# Mutating an antibody against a Treponema hemerythrin-related protein

The starting design is an antibody Fv that sits across a largely helical surface of a hemerythrin-related protein from Treponema. Nothing here is measured: all structures and effects on binding are computed predictions.

Target: MDDFVSWDASYDLGIEYVDKQHRRLVELINELYHACLGEKGELEEKFKHVMKELVEYVMIHFKDEEKIMEEINYPNIKEHKQHHENFVKKILQSVNDYRNGKQFVPNTFVRFLRDWLFNHILISDKEWAKFYFANKK

Starting design: VH: QVQLVQSGAEVKKPGASVKVSCKASGYDFTFYIINWMRQAPGQGLEWMGWILPYYSITKYADKFQGRVTFTLDTSISTAYMELSRLRSDDTAVYYCARSRVLDLSSKYWGQGTLVTVSS VL: DVVMTQSPLSLPVTLGQPASISCRSSQSLSDFLFGSDLHWYLQKPGQSPQLLIYKISNRASGVPDRFSGSGSGTDFTLKISRVEAEDVGVYYCMQDLGIPATFGQGTKLEIK

Computed backbone of the complex, before any changes:
């Protein structure tokens, strides 16, 4: 099957390090999606592995972005950090809900990841990247 | 090398609060969970909760909700556990331990902090 | 809460002999989606707990191969093929699939 999130060149911010991290994040989301499509018993270990990698990678990526935004004095950094915090909290809450016996709907969760990623890259990250290039010498 | 070093022993009266510190070194403090456990004299281990330094995200065991607070000073890679309204059955050795997100098995433990609550 | 029940609670063993510690959970740990399941710790006298086995059967780094873990569902076992003097202490199983994470009551291993 085609990827759940297909990379498009228009998603590139023009900052190679960040663009590479964004591509890796899309790869991890696609891996989660494919883990949801398999038979539950065969792919449960894969889903767990990818979830752990995703959460760890997300935090590293967000801190790297926040460092860049601090260095350039990006004026909306507070709101951008709040979006990062809310995303990490949502992921952790979803796992905790499942562990406490609440229903976890993998397809709904993976669609949330996709929608968040599109909004993050196409809107939020492009805004600070535009500021970055306006201030770069 | 990874190391967790805790503050020294405390003696408190019932009704007081205690704040135990856990200073981390040898790794990136931001991305690993700090668990807090305690062990009453002659008893087993009890998990109290965890804090993820990234945005200070916390999870408390229901038993301690409302009495325990986990905080951080990221500038010195230090986690804190504060327990309020102390009772004599809060007398225990308190441990911090590092784990990865979503995997609470902990290879690295602090040395423990004895908190004695006596009237 | 998931209750972890260990047996025996006291385990006197002759040096060089095998030892076996049982841990039982109040509900299946395999029912929790992606949990890391069941871990074993040793707390030597006067020391902090140390991780021996994680995810049922994986030895933590530096742990001798005389230690092994096994089990599934609700029943788990830690085995020591040949007890040495340094193995004295209290052994705990721990689950982290349910919230709160919980430990067994502990098994005190002593040399006869």
């Amino acid at each position: 099957m085609d990827d759940f999130v297909s990379w498009d060149a228009s998603y590139d911010l023009g900052i190679e390090y960040v663009d590479k991290q964004h591509r890796r994040l899309v790869e991890l989301i696609n891996e989660l999606y494919h883990a949801c499509l398999g038979e539950k018993g065969e792919l449960e270990e894969k889903f767990k592995h990818v979830m752990k990698e995703l959460v760890e990678y997300v935090m590293i990526h967000f801190k790297d972005e926040e460092k860049i935004m601090e260095e350039i004095n990006y004026p909306n950094i507070k709101e951008h950090k709040q979006h990062h915090e809310n995303f990490v909290k949502k992921i952790l809450q979803s796992v905790n809900d499942y562990r406490n016996g609440k229903q976890f709907v993998p397809n709904t969760f993976v669609r949330f990841l996709r929608d968040w990623l599109f909004n993050h890259i196409l809107i939020s990250d492009k805004e600070w990247a535009k500021f970055y290039f306006a201030n770069k010498k | 090398q990874v190391q967790l070093v805790q503050s020294g022993a405390e003696v408190k009266k019932p009704g007081a609060s205690v704040k135990v510190s856990c200073k981390a070194s040898g790794y990136d403090f931001t991305f690993y969970i700090i668990n807090w456990m305690r062990q009453a004299p002659g008893q087993g281990l009890e998990w109290m909760g965890w804090i993820l330094p990234y945005y200070s995200i916390t999870k408390y065991a229901d038993k301690f909700q409302g009495r325990v607070t986990f905080t951080l000073d990221t500038s010195i890679s230090t986690a804190y556990m504060e327990l309020s309204r102390l009772r004599s059955d809060d007398t225990a050795v308190y441990y911090c331990a590092r784990s990865r997100v979503l995997d609470l098995s902990s290879k690295y433990w602090g040395q423990g902090t004895l908190v004695t609550v006596s009237s | 809460d998931v209750v972890m029940t260990q047996s025996p609670l006291s385990l006197p063993v002759t040096l060089g002999q095998p030892a076996s510690i049982s841990c039982r959970s109040s509900q299946s740990l395999s029912d929790f989606l992606f949990g890391s399941d069941l871990h074993w710790y040793l707390q030597k006298p006067g020391q902090s707990p140390q991780l021996l086995i994680y995810k049922i059967s994986n030895r933590a780094s530096g742990v001798p191969d005389r230690f092994s873990g096994s089990g599934s569902g609700t029943d788990f076992t830690l085995k020591i093929s040949r007890v040495e003097a340094e193995d004295v202490g209290v052994y705990y199983c721990m689950q982290d699939l349910g919230i709160p994470a919980t430990f067994g009551q502990g098994t005190k291993l002593e040399i006869k």

Numbering runs sequentially along each chain. The heavy-chain loops surround target Met59 and make polar contacts with target Lys52, Glu56, Lys63 and Glu66. The light-chain loops meet target Phe47, Tyr98, Arg99, Asn100 and Phe104. Each round mutates the parent, meaning the best design so far.

## Round 1

Heavy-chain Y54R, R100S and D103S come together. Tyr54 rests on target Met59 and Val88 and hydrogen-bonds to Glu66; Arg100 and Asp103 form salt bridges with target Glu56 and Lys52, respectively.

The variant is predicted to bind far less tightly than the parent. It cannot be placed reliably, so its contacts are unknown. Removing three polar anchors at once is a plausible cause.

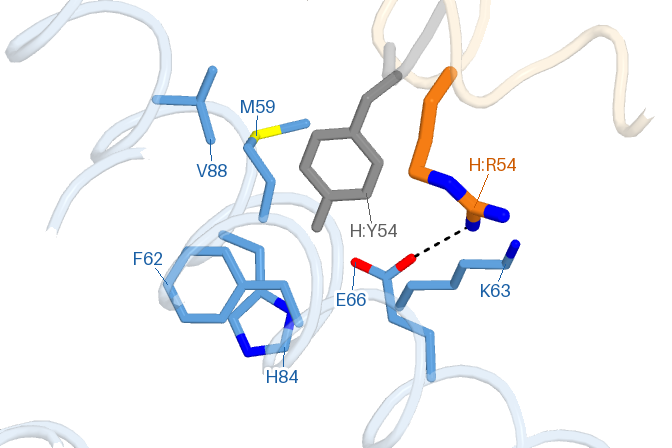
Heavy-chain Y54R, with the old side chain gray, the new one orange, and target residues including Met59, Glu66 and Val88 blue. Here and below, any dashes link polar atoms that lie close in one sampled model; the text goes by what most predictions agree on, which may be fewer bonds.

## Round 2

Heavy-chain R100Y and L102K replace the arginine paired with target Glu56 and a leucine lying against target Lys52 and Val95.

The predicted outcome, relative to the parent, is a large loss. No dependable pose emerges, but tyrosine cannot keep the salt bridge, and lysine may be repelled by target Lys52 and Arg99.

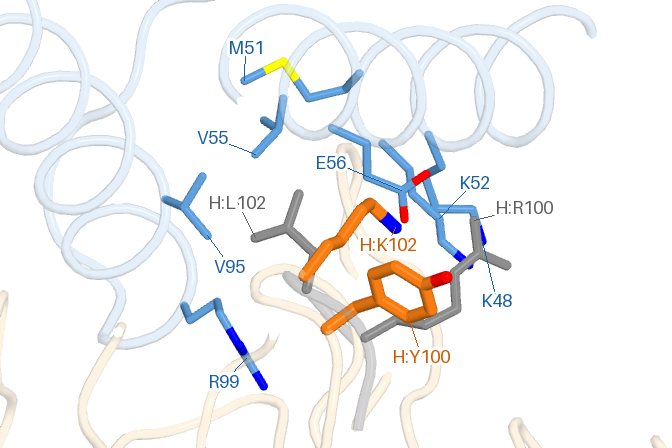
Heavy-chain L102K and R100Y with target Lys52, Glu56, Val95 and Arg99.

## Round 3

Heavy-chain L52M, I57Y and R100D alter three contacts: Leu52 with target Met59, Ile57 with target Val88, Lys89 and Leu92, and Arg100 with target Glu56.

In the model, the trio appears to impair binding severely. The geometry is uncertain, though aspartate would plausibly repel target Glu56.

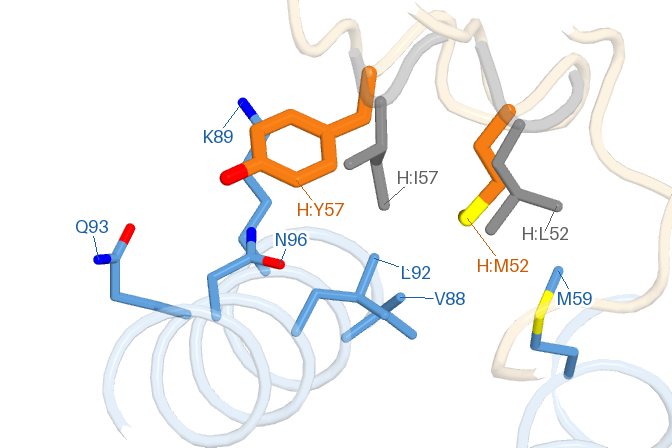
Heavy-chain I57Y and L52M with target Met59, Val88, Lys89 and Leu92.

## Round 4

Heavy-chain V101S and L102H join light-chain F34W. Val101 touches target Val55 and Met59, Leu102 meets target Lys52 and Val95, and Phe34 leans on target Phe47.

The set is expected to weaken binding greatly. Without a trustworthy pose, one can only infer that polar side chains suit this greasy patch poorly, or that tryptophan crowds it.

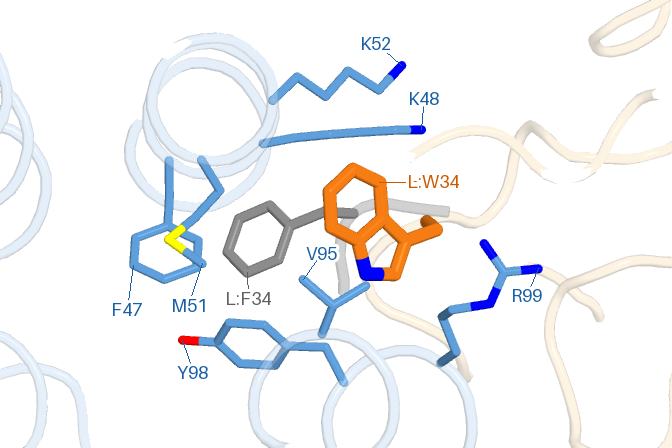
Light-chain F34W with target Phe47, Met51, Val95 and Tyr98.

## Round 5

Heavy-chain L52A accompanies light-chain L33I and G35E. Leu52 contacts target Met59, Leu33 lies against target Tyr98 and Phe104, and Gly35 grazes target Lys48 and Arg99.

The change badly hurts predicted binding and leaves no convincing pose. Alanine may sacrifice packing, while a branched isoleucine or the loss of flexible glycine could distort the light-chain loop.

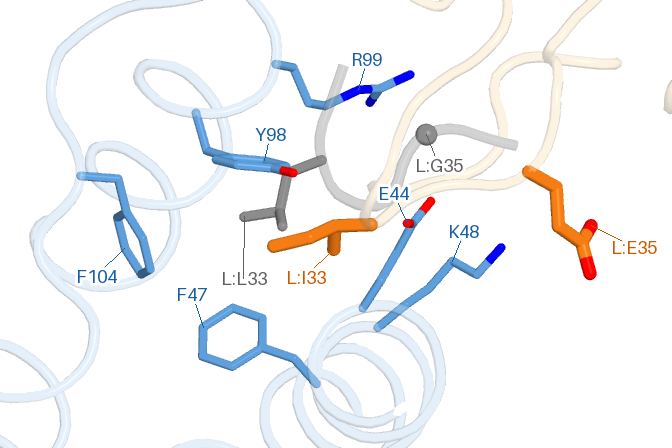
Light-chain L33I and G35E with target Lys48, Tyr98, Arg99 and Phe104.

## Round 6

Heavy-chain F31V is paired with light-chain L97D. Phe31 spans target Met59, Ile60 and Lys63, while Leu97 brushes target Arg99.

The modelled complex is less tight than the parent's. Valine reaches only target Met59, and aspartate forms no salt bridge with Arg99. Reduced packing is a likely contributor.

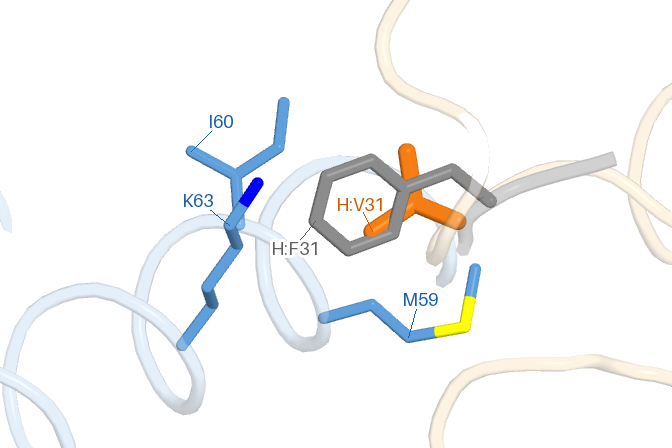
Heavy-chain F31V with target Met59, Ile60 and Lys63.

## Round 7

Heavy-chain Y55H comes with light-chain F32Y. Tyr55 hydrogen-bonds to target Glu66 and touches Lys81 and Glu85; Phe32 rests on target Arg99.

The computed outcome against the parent is a gain, and this variant becomes the parent. His55 keeps the hydrogen bond, Tyr32 shifts to target Lys40, Leu43 and Glu44, and light-chain Asp31 gains a hydrogen bond to target Tyr98. The resettled light-chain loop may explain the gain, but neither mutation is tested alone.

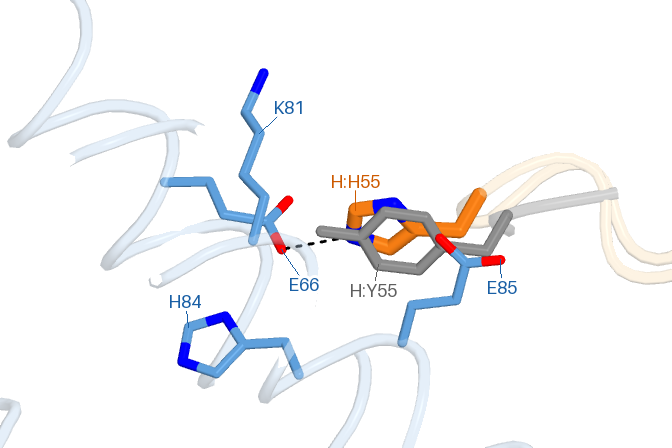
Heavy-chain Y55H with target Glu66, Lys81, His84 and Glu85.

## Round 8

Light-chain D37A and L97A trim two side chains that now meet target Arg99, through a salt bridge and packing respectively.

The pair appears to have little effect on predicted binding, and the parent stays. Ala37 loses steady contact and Ala97 only skims the arginine, suggesting that these side-chain contacts contribute little overall.

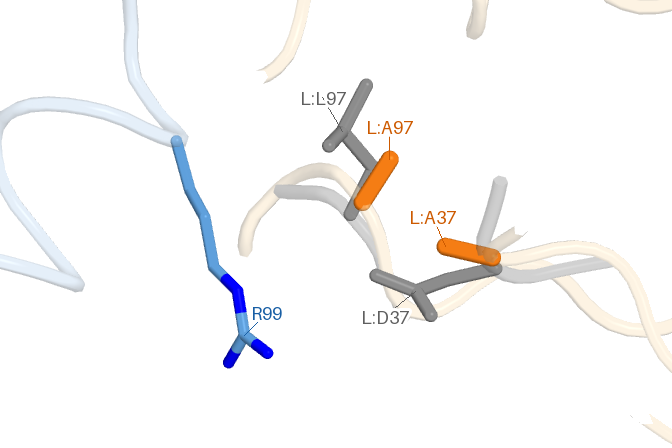
Light-chain L97A and D37A with target Arg99.

## Round 9

Heavy-chain Y54L and H55Y join light-chain G98Y. Tyr54 touches target Met59, Phe62, Lys63 and Val88 and, like His55, hydrogen-bonds to target Glu66. Gly98 scarcely reaches target Arg99 and Asn100.

The combination is expected to improve binding and becomes the parent. Leu54 touches only target Met59, while the restored Tyr55 bonds to target Glu66 and lies along His84, Glu85 and Val88. Light-chain Tyr98 settles against target Arg99. Aromatic rings pair well with arginine, which may help, though the three effects cannot be separated.

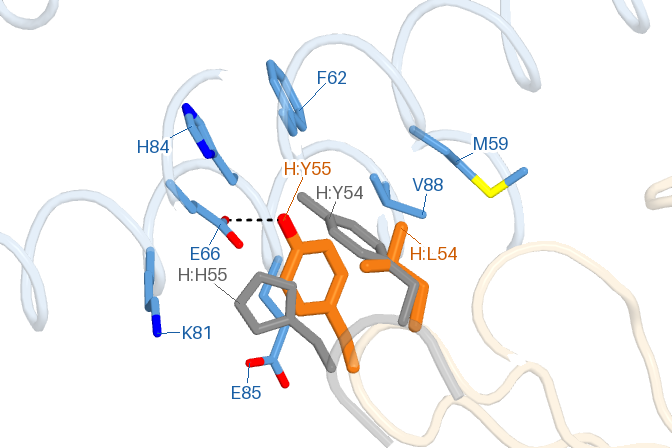
Heavy-chain H55Y and Y54L with target Met59, Glu66, His84 and Val88.

## Round 10

Heavy-chain Y55F accompanies light-chain Y32V. Tyr55 hydrogen-bonds to target Glu66; Tyr32 touches target Leu43 and shares a backbone hydrogen bond with Glu44.

The change sharply hurts predicted binding. Phe55 keeps most of the packing but has no hydroxyl for target Glu66. Val32 touches target Glu44 but loses the backbone bond and Leu43. With leucine at heavy-chain position 54, leaving the glutamate unpartnered may be especially costly, although Y32V could share the blame.

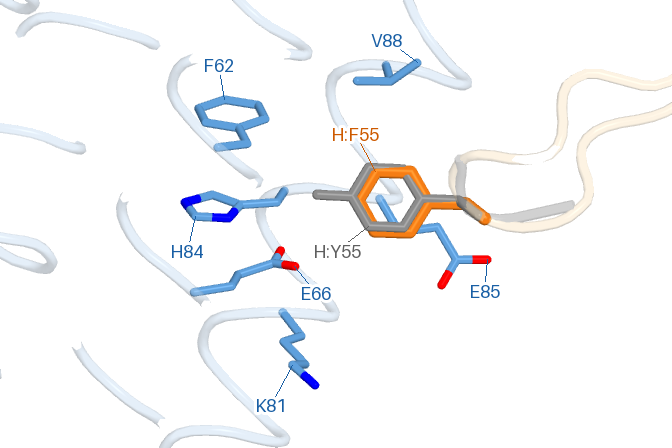
Heavy-chain Y55F with target Glu66, His84, Glu85 and Val88.

## Round 11

Heavy-chain F31L and Y32F come with light-chain L97T. Phe31 covers target Met59, Ile60 and Lys63, heavy-chain Tyr32 has no stable contact, and the Leu97 backbone hydrogen-bonds to target Arg99.

The variant is predicted to bind about as tightly as the parent, which stays. Leu31 keeps only target Met59, Phe32 remains unengaged, and Thr97 loses the bond. A new salt bridge from heavy-chain Asp28 to target Lys63 may compensate.

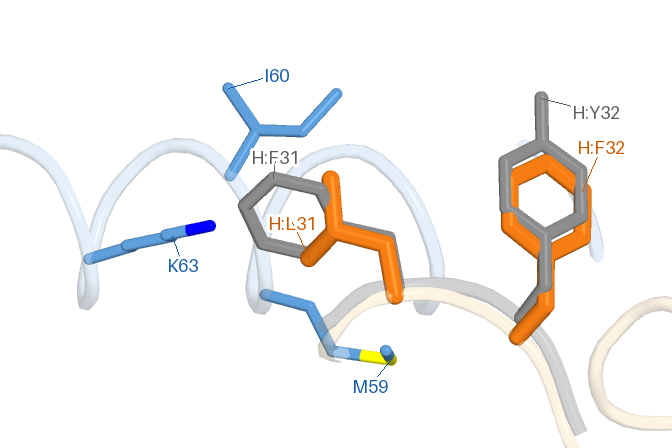
Heavy-chain F31L and Y32F with target Met59, Ile60 and Lys63.

## Round 12

Heavy-chain R100V, S105Y and K107E share one loop. Arg100 pairs with target Glu56 but sits near the like-charged Lys52; the other two make no lasting contact.

Compared with the parent, the predicted outcome is a wash, and nothing is carried forward. Val100 hardly reaches either target residue, and Tyr105 and Glu107 stay unengaged. Heavy-chain Asp103 gains a salt bridge to target Lys48, which, with reduced repulsion, may offset the lost one.

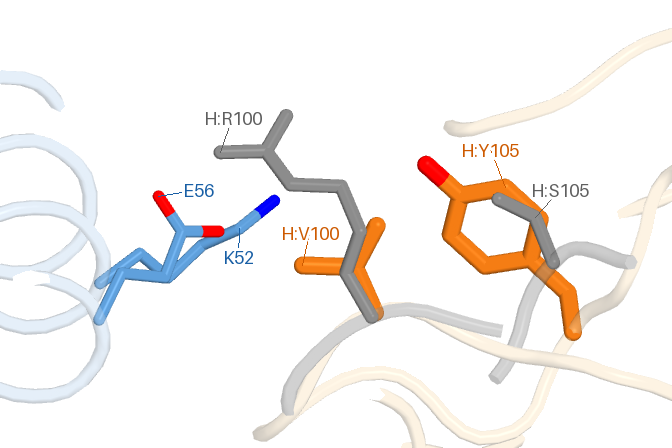
Heavy-chain R100V and S105Y with target Lys52 and Glu56.

## Round 13

Heavy-chain R100V and light-chain L97T alter the partners of target Glu56 and Arg99, respectively.

The pair appears to impair modelled binding. Val100 rests on target Lys52, Thr97 loses the backbone bond, and heavy-chain Asp103 no longer pairs with target Lys52. Giving up two salt bridges probably matters.

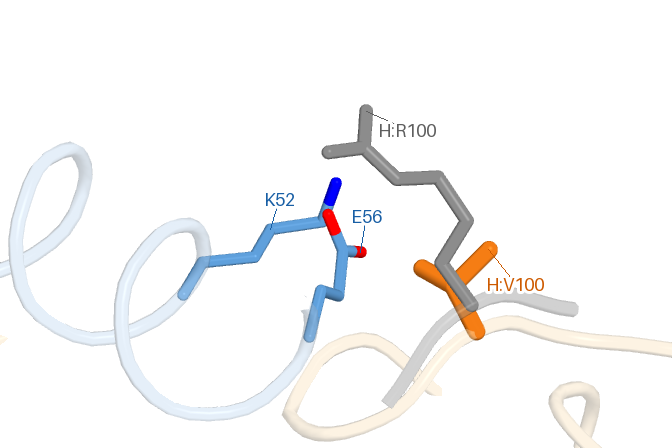
Heavy-chain R100V with target Lys52 and Glu56.

## Round 14

Heavy-chain R100V comes with light-chain I56V. Arg100 pairs with target Glu56, while Ile56 has no consistent target contact.

These mutations are expected to weaken binding. Val100 touches target Lys52 and Val56 stays unengaged, making the missing salt bridge the likeliest cause.

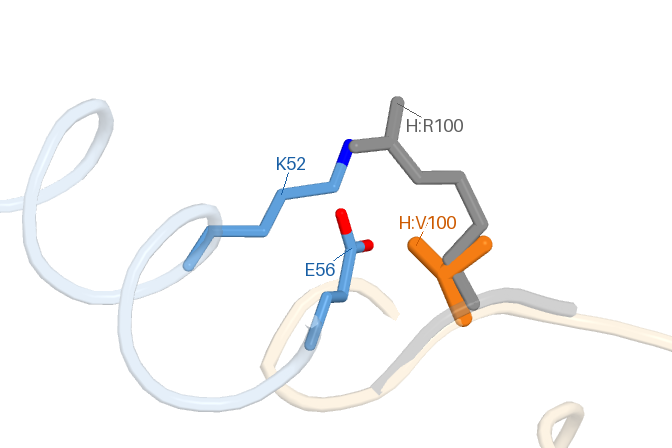
Heavy-chain R100V beside target Lys52 and Glu56.

## Round 15

Heavy-chain R100V joins light-chain I56V and L97T, changing the partners of target Glu56 and Arg99 along with the noncontacting isoleucine.

The change hurts predicted binding, so the parent stays. Val100 meets target Lys52, Val56 makes no stable contact, and Thr97 grazes target Arg99. Apparently nothing makes up for the lost polar bonds.

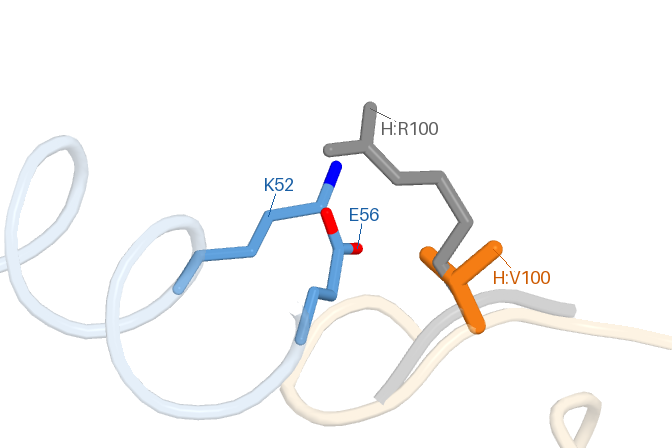
Heavy-chain R100V shown with target Lys52 and Glu56.

## The best design and what the target favors

The best design is the round 9 variant, predicted to bind far better than the start. It carries heavy-chain Y54L and light-chain F32Y and G98Y.

Final design: VH: QVQLVQSGAEVKKPGASVKVSCKASGYDFTFYIINWMRQAPGQGLEWMGWILPLYSITKYADKFQGRVTFTLDTSISTAYMELSRLRSDDTAVYYCARSRVLDLSSKYWGQGTLVTVSS VL: DVVMTQSPLSLPVTLGQPASISCRSSQSLSDYLFGSDLHWYLQKPGQSPQLLIYKISNRASGVPDRFSGSGSGTDFTLKISRVEAEDVGVYYCMQDLYIPATFGQGTKLEIK

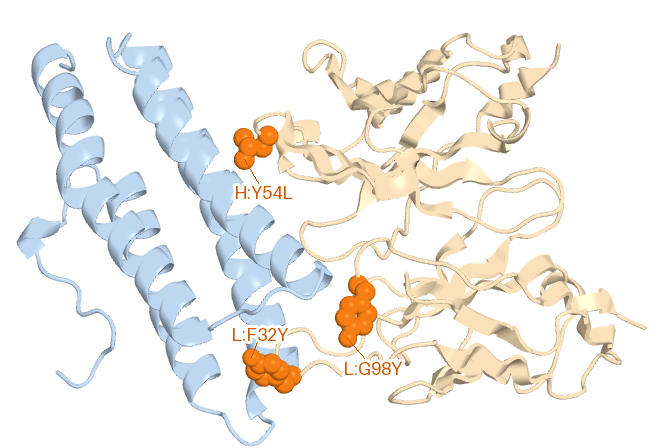
The final complex, with the target pale blue, the binder pale orange, and side chains that differ from the start as orange spheres.

The predictions favor hydrophobic side chains at heavy-chain positions 31, 52, 54, 57, 101 and 102, covering the surface around target Met59, Val88 and Val95. Around that core, they favor a hydrogen-bond donor such as tyrosine or histidine at heavy-chain position 55 for target Glu66, and heavy-chain Arg100 and Asp103 for target Glu56 and Lys52. They also favor designs with light-chain Tyr32 and Tyr98 against target Leu43 and Arg99, and light-chain Leu33 and Phe34 over target Phe47.

The changes to avoid, all inferred from combined mutations, are polar residues in the hydrophobic core, leaving target Glu66 without a donor, and removing heavy-chain Arg100 without compensation.